The target is Sigma 54 modulation protein YhbH.

Target sequence: MQIQFNTDSHINGHQQLEKDVENQLLKALGRFDEHITRLEIHLGDENSHKSGQKDKRCLLEARLKNYQPIAVSDHAPSIQQAVTGAIDKLKRMLDGTLQRLGEIKK

Starting nanobody, numbered sequentially along the chain: EVQLVESGGGLVQPGRSLTLSCAASGFTIYNAELGWYRQAPGKQRELVAAIEYDLIEYADSVKGRFTISRDNAKNSIYLQMNSLRPEDTALYYCAAFEHRRFKDYWGQGTQVTVSS

A model of the two together, with the target as the first chain:
């Protein structure tokens, strides 16, 4: 799968963060590699949001072979938590969708 | 313009059923997290049921009685409410979170009243 980053410019440690997240994505989503053609990840910080202490965000968009893209997101106090939460959600969505379509084992 | 329009509320006796509908316009529901929330007088708004792709979640108080469903062709979600109880009386809202915009949308609500 091909991985593309769109990280908010005011997130510190941008290059090292993206390298760490790329390794996490490859490890976590490797079993879906034959189904995912492109994975886009958007990392950001909510501007002055009033929804509490969860101000970091991660959006994952998985482009699949012969299916509509799947987009999921999470908010958390840290980028690492937001990434982990979005990954866990994407895995659950991919498992459910691909299994229903007969593309992977249950 | 994004709109969520609820329908199907009403007055029913305990033990009966209702089906709520929520029609979405201005965005496609396929890539959104959608759900039903309710607020009874004097209480905080609470999640009832949510659906996102194949992930479905229910509040513990409605598990086994309520079923959320989605029809992508009609751009709509539904809430089948069975075995209604007086404590299910509330204003029921449809809500959506669109991942790509990081934006929440809310309907105006439909009233469900369960009483003898």
């Amino acid at each position: 799968m091909q991985i593309q980053f769109n990280t908010d410019s005011h997130i510190n440690g941008h290059q090292q963060l993206e390298k760490d997240v790329e390794n996490q994505l490859l490890k976590a989503l490797g079993r879906f590699d034959e189904h995912i053609t492109r994975l886009e990840i958007h990392l950001g910080d909510e501007n002055s949001h009033k929804s509490g202490q969860k101000d970091k965000r991660c959006l994952l968009e998985a482009r699949l072979k012969n299916y509509q893209p799947i987009a999921v997101s999470d908010h958390a106090p840290s980028i690492q938590q937001a990434v982990t939460g979005a990954i866990d959600k994407l895995k659950r969505m991919l498992d459910g969708t691909l299994q229903r379509l007969g593309e992977i084992k249950k | 313009e994004v709109q969520l329009v609820e329908s199907g509320g009403g007055l029913v006796q305990p033990g009966r059923s209702l089906t709520l509908s929520c029609a979405a316009s201005g965005f496609t529901i396929y890539n959104a997290e959608l759900g039903w929330y309710r607020q009874a007088p004097g209480k905080q708004r609470e999640l009832v049921a949510a659906i996102e792709y194949d992930l479905i979640e229910y509040a513990d108080s409605v598990k086994g009685r309520f079923t959320i469903s989605r029809d992508n062709a009609k751009n709509s979600i539904y809430l089948q409410m069975n075995s209604l109880r007086p404590e299910d009386t509330a204003l029921y809202y449809c809500a959506a979170f669109e991942h790509r915009r990081f934006k929440d949308y809310w309907g105006q609500g439909t009233q469900v009243t369960v009483s003898s």

Every structure and binding effect described here is predicted by computation, not measured.

How does the binder replacement D104T, in CDR3, compare with the starting design?

Prediction: It ranks higher and becomes the baseline. D104 has no lasting contact with the target, while T104 grazes target E46 and R57. The whole pose also shifts: binder E33 gains a salt bridge to target R57, though it nears the like-charged D74, and binder R45 settles against target K50. Binder Y30, E52 and Y53 lose their packing with target Q68, M93 and I70, respectively. The benefit may owe more to this repositioning than to threonine's own contacts.

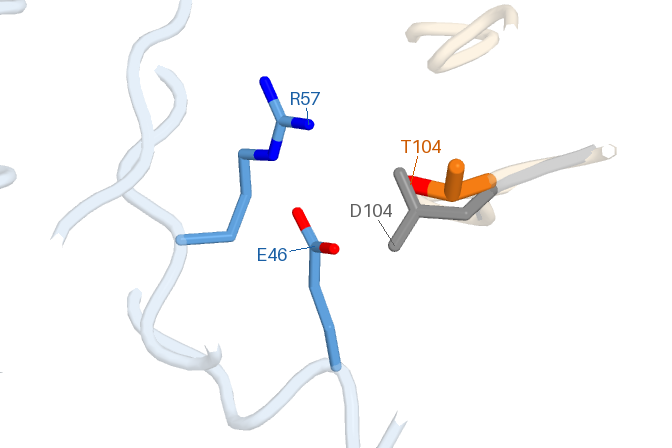
D104T near target E46 and R57, with the old binder laid onto the new pose, the old side chain gray, the new one orange and target residues blue. Only one of the repeated predictions is pictured each time, with dashes for its possible hydrogen bonds; the description keeps to bonds found in a majority of the models.

What does L55G + F97M do to this baseline?

Prediction: The pair ranks far lower and is dropped. In the baseline, binder L55 in CDR2 rests against target K89, R92 and M93, and binder F97 in CDR3 against target R57 and S73. The variant has no reliable pose. Losing either the leucine side chain or the aromatic ring could be responsible.

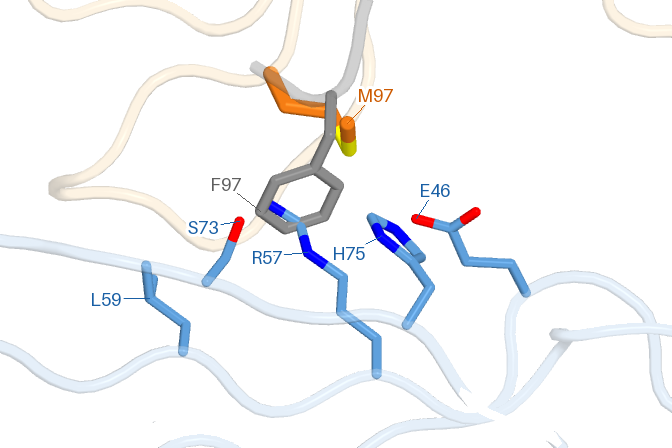
F97M among target R57, L59, S73 and H75.

What happens when E52D shortens an acidic side chain in CDR2?

Prediction: Predicted affinity decreases sharply, so E52 stays. This glutamate lies against target V72, hydrogen-bonds to the backbone and side chain of S73, and forms a salt bridge with K89. With aspartate, the binder cannot be placed confidently. The charge is unchanged, which suggests that these contacts need glutamate's extra reach.

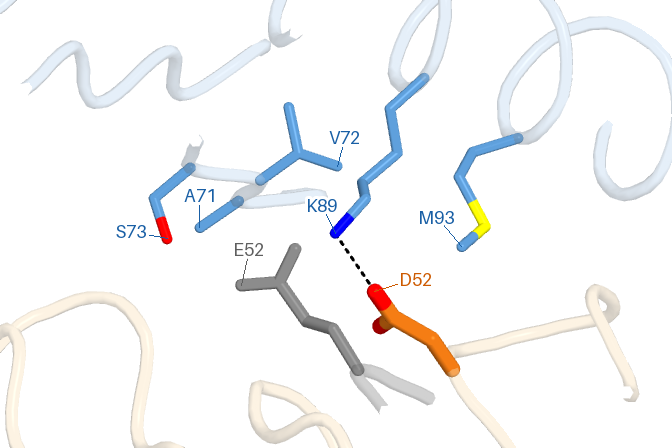
E52D beside target V72, S73 and K89.

How does the binder respond to E33H in CDR1?

Prediction: It is predicted to bind more weakly, and the baseline stands. E33 forms salt bridges with target R57 and K89, whereas histidine only brushes those residues, S73 and H75. New packing between binder Q44 and target Q53 does not compensate. The likely cost is the loss of a well-placed polar link.

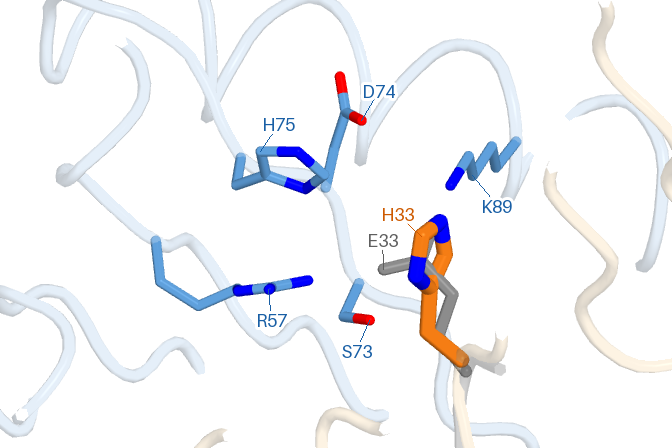
E33H with target R57, S73, H75 and K89.

Where does Y30R + T104Y rank?

Prediction: Far lower, and neither replacement is kept. Binder Y30 in CDR1 only skims target Q68, and binder T104 only skims target E46 and R57, yet the variant finds no dependable pose. Such light contacts do not explain so large a fall, and the round cannot separate the two replacements.

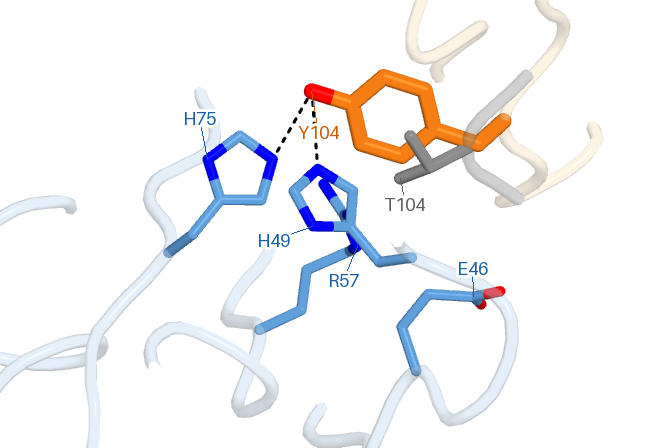
T104Y near target E46, H49, R57 and H75.

What if E33Q turns the binder's glutamate into an amide of the same length?

Prediction: The rank is about the same, and the baseline keeps E33. A hydrogen bond to target R57 takes the place of the salt bridges to R57 and K89. Glutamine also removes a negative charge from beside target D74, so relief from repulsion may offset what is lost.

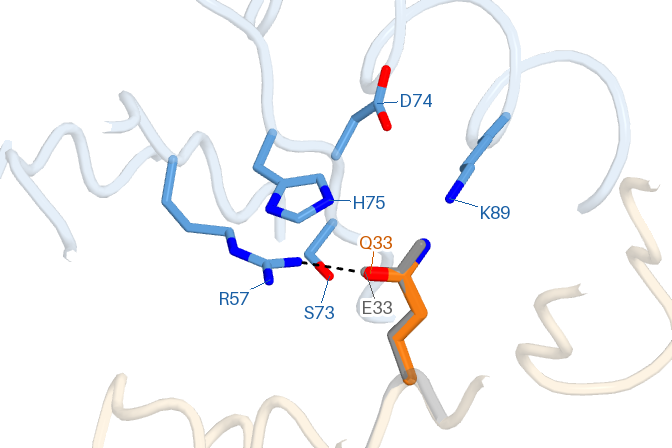
E33Q beside target R57, D74 and K89.

How does the CDR2 pair E52R + Y53F fare?

Prediction: It is predicted to diminish binding greatly and is discarded, with no trustworthy pose to inspect. Arginine reverses the charge that pairs with target K89. Binder Y53 contacts target A71, V72 and M93 and hydrogen-bonds to the A71 backbone, and phenylalanine lacks its hydroxyl. Charge reversal is a plausible cause, but is not tested alone.

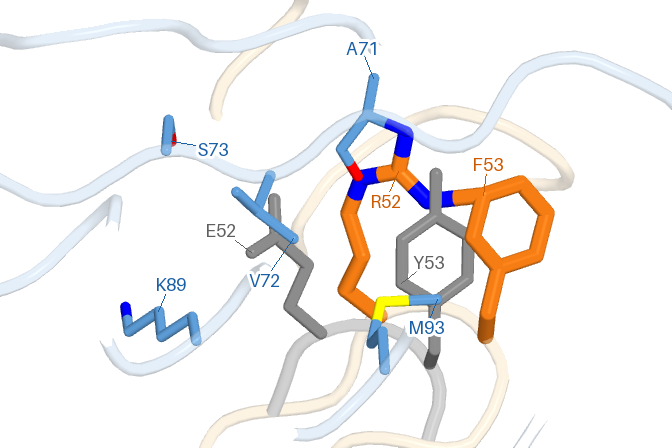
E52R + Y53F facing target A71, V72, S73, K89 and M93.

What is the effect of Y30I + F97Y?

Prediction: The design ranks far lower, leaving the baseline unchanged. Binder Y30 has only a glancing contact with target Q68, while binder F97 sits against target R57 and S73. An added hydroxyl may fit poorly there, but the variant's pose is uncertain and isoleucine could also contribute.

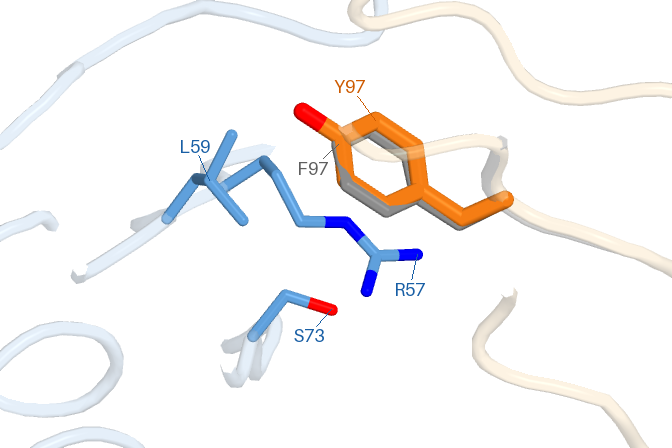
F97Y near target R57, L59 and S73, with the variant laid onto the earlier design's pose.

What follows from F97Q + H99K in CDR3?

Prediction: Predicted affinity decreases steeply, and both original residues stay. The two binder rings cover target strand residues, F97 on R57 and S73, and H99 on L59 and A71. The variant cannot be positioned reliably. Flexible polar chains may be poor substitutes for flat rings here, though their separate effects are unknown.

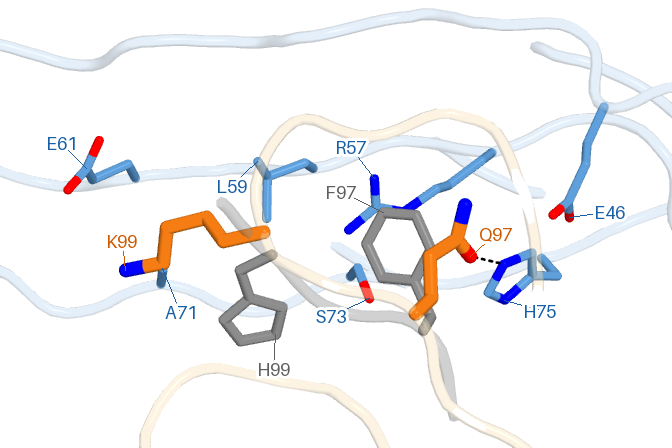
F97Q + H99K over target R57, L59, A71 and S73.

How does exchanging two CDR2 acids, D54E + E57D, affect the design?

Prediction: It is predicted to boost binding, and both replacements enter the baseline. Neither old residue holds a steady contact. Now binder E54 lies against target M93 and forms a salt bridge with R100, while binder D57 pairs with target R92. Binder Y53 loses its packing with target A71, and binder W106 with target S51. Net charge is unchanged, so the gain probably reflects better placement of the acids along the target's basic helix.

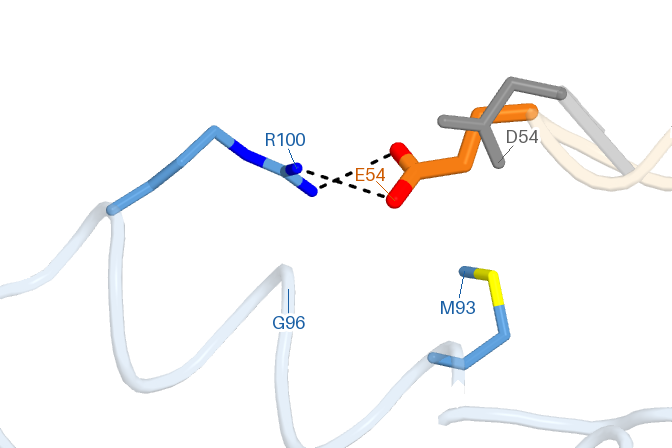
D54E beside target M93, G96 and R100.

How does Y53N + K103L compare with the updated baseline?

Prediction: Predicted affinity increases, and both replacements are carried forward. Binder N53 keeps the tyrosine's hydrogen bond to the target A71 backbone and its contact with M93, using a smaller side chain. In CDR3, L103 nestles against target N47, which lysine only grazes. This round alone cannot assign the credit.

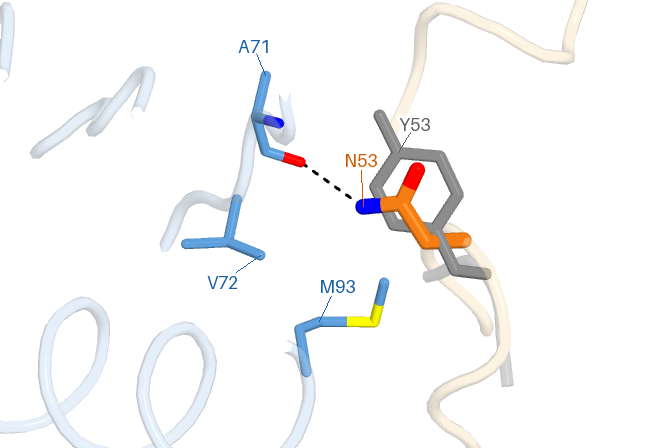
Y53N with target A71, V72 and M93.

What does E52A + D57S do?

Prediction: The variant is predicted to bind far more weakly and is set aside. No convincing pose emerges. Alanine cannot reproduce the side-chain bonds from binder E52 to target S73 and K89, and serine cannot form the salt bridge from binder D57 to target R92. Either loss, or both, may matter.

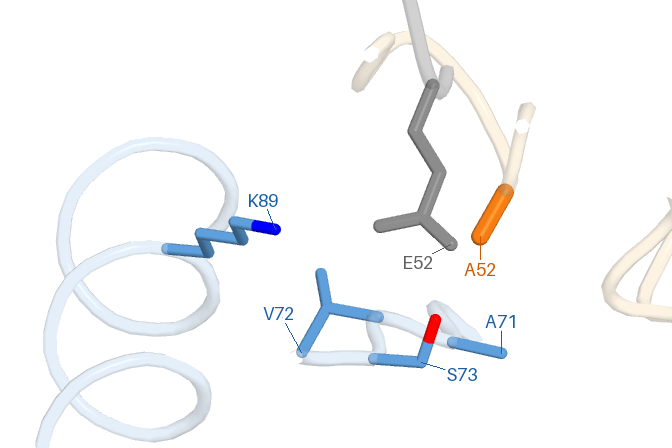
E52A near target A71, V72, S73 and K89.

Where does the binder replacement E33N rank?

Prediction: Far lower, so E33 remains. Asparagine gives up the salt bridges to target R57 and K89, and the pose becomes uncertain. Since neutral glutamine is tolerated in an earlier baseline, charge alone is an unlikely explanation. Asparagine may simply be too short to bond with target R57.

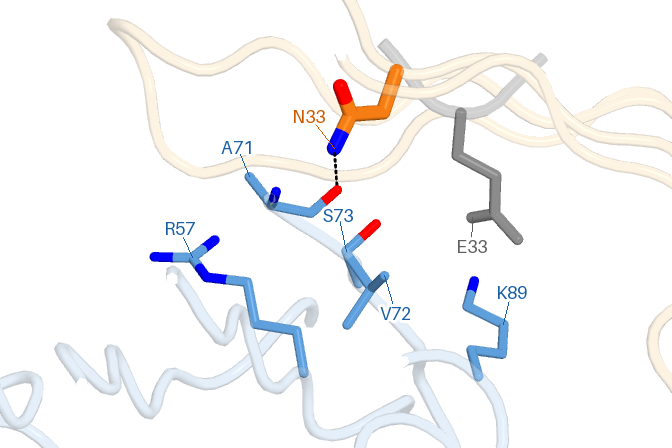
E33N beside target R57, S73 and K89.

What results from E52D + F102P?

Prediction: Predicted affinity decreases greatly, and the baseline holds. Binder F102 in CDR3 covers target H42, G44, R57 and L59. Proline removes that aromatic surface and constrains the backbone, and the variant lacks a credible pose. However, E52D alone causes a large fall earlier, so proline's own cost is unknown.

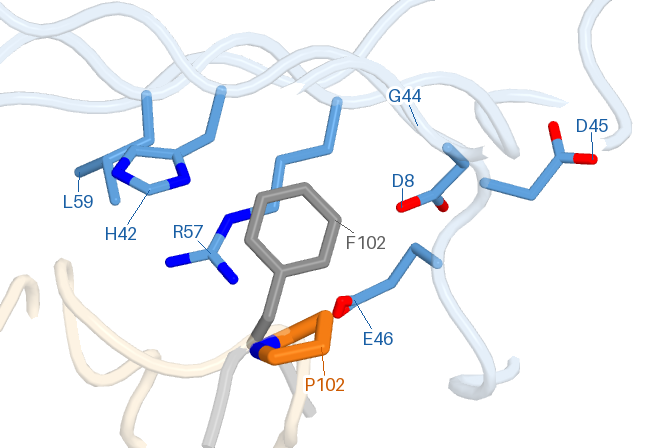
F102P among target H42, G44, R57 and L59.

What happens when F97W enlarges a ring in CDR3?

Prediction: It is predicted to diminish binding severely and is not retained. Binder F97 fits against target R57, L59 and S73, whereas the tryptophan variant yields no clear pose. Being aromatic is evidently not enough, and the site may lack room for a double ring.

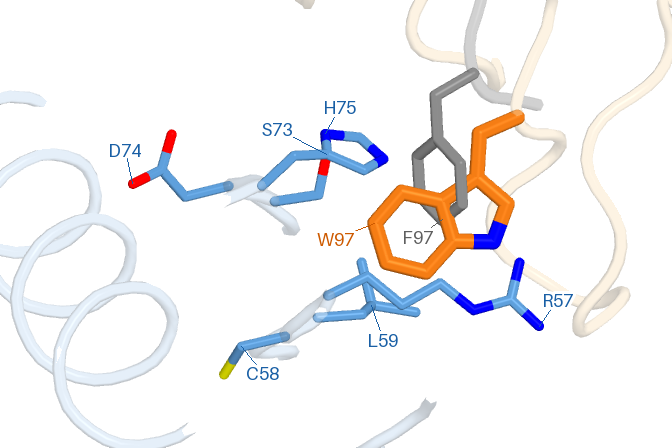
F97W next to target R57, L59 and S73.

What if L103K restores the binder's original lysine?

Prediction: Predicted affinity is essentially unchanged, and the baseline keeps L103. Lysine loses leucine's contact with target N47, and the backbone hydrogen bond from binder T104 to N47 also disappears. These contacts therefore seem dispensable, which points to Y53N as the main source of the gain from Y53N + K103L.

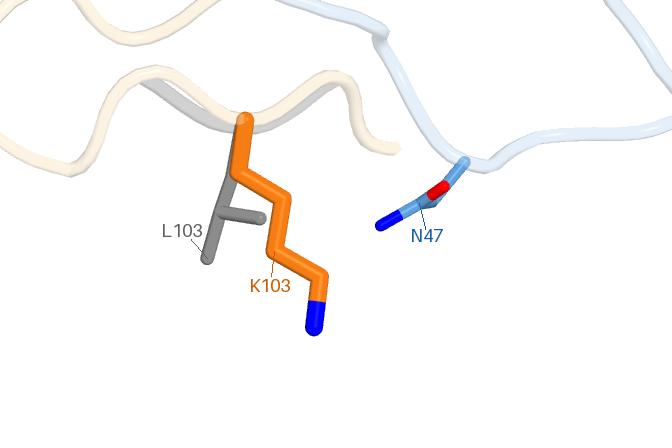
L103K beside target N47.

How does N53R + L103I fare?

Prediction: It ranks far lower and is not adopted. In the baseline, binder N53 bonds to the target A71 backbone and touches M93, while binder L103 meets target N47. The variant's placement is unresolved. Because position 103 accepts both lysine and leucine, suspicion falls on the long, positive arginine, though isoleucine is not cleared.

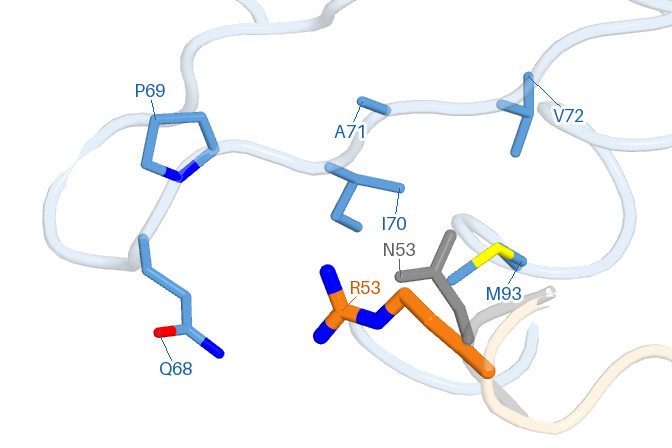
N53R near target I70, A71, V72 and M93.

The best design overall carries Y53N + D54E + E57D + K103L + D104T. It ranks far higher than the start, and its interface is predicted with confidence.

Final sequence: EVQLVESGGGLVQPGRSLTLSCAASGFTIYNAELGWYRQAPGKQRELVAAIENELIDYADSVKGRFTISRDNAKNSIYLQMNSLRPEDTALYYCAAFEHRRFLTYWGQGTQVTVSS

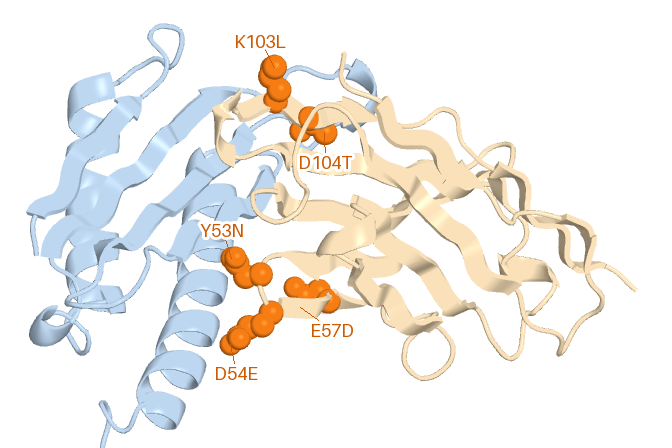
The whole final complex, with the target pale blue, the binder pale orange and side chains that differ from the start as orange spheres.

Against this target, the predictions favor precisely placed acids facing basic residues, with rings lying over the strands. Binder position 52 calls for glutamate, which reaches target S73 and K89. Position 33 accepts glutamate or glutamine, both able to bond with target R57. Binder E54 and D57 are favored as a pair, opposite target R100 and R92. At 53, compact asparagine appears to suit the target A71 backbone, and at 104 threonine is preferred to aspartate. Position 103 takes leucine or lysine.

The modelled packing rests on binder L55 against the target helix and on binder F97, H99 and F102 against the strands around target L59. Of these, only F97 is replaced on its own, and phenylalanine is preferred to tryptophan. The predictions argue against shortening E52, placing histidine or asparagine at 33, and enlarging F97. On the less direct evidence of paired replacements, they also disfavor removing or reversing the CDR2 negative charges, putting arginine at 53, and stripping away the packing side chains.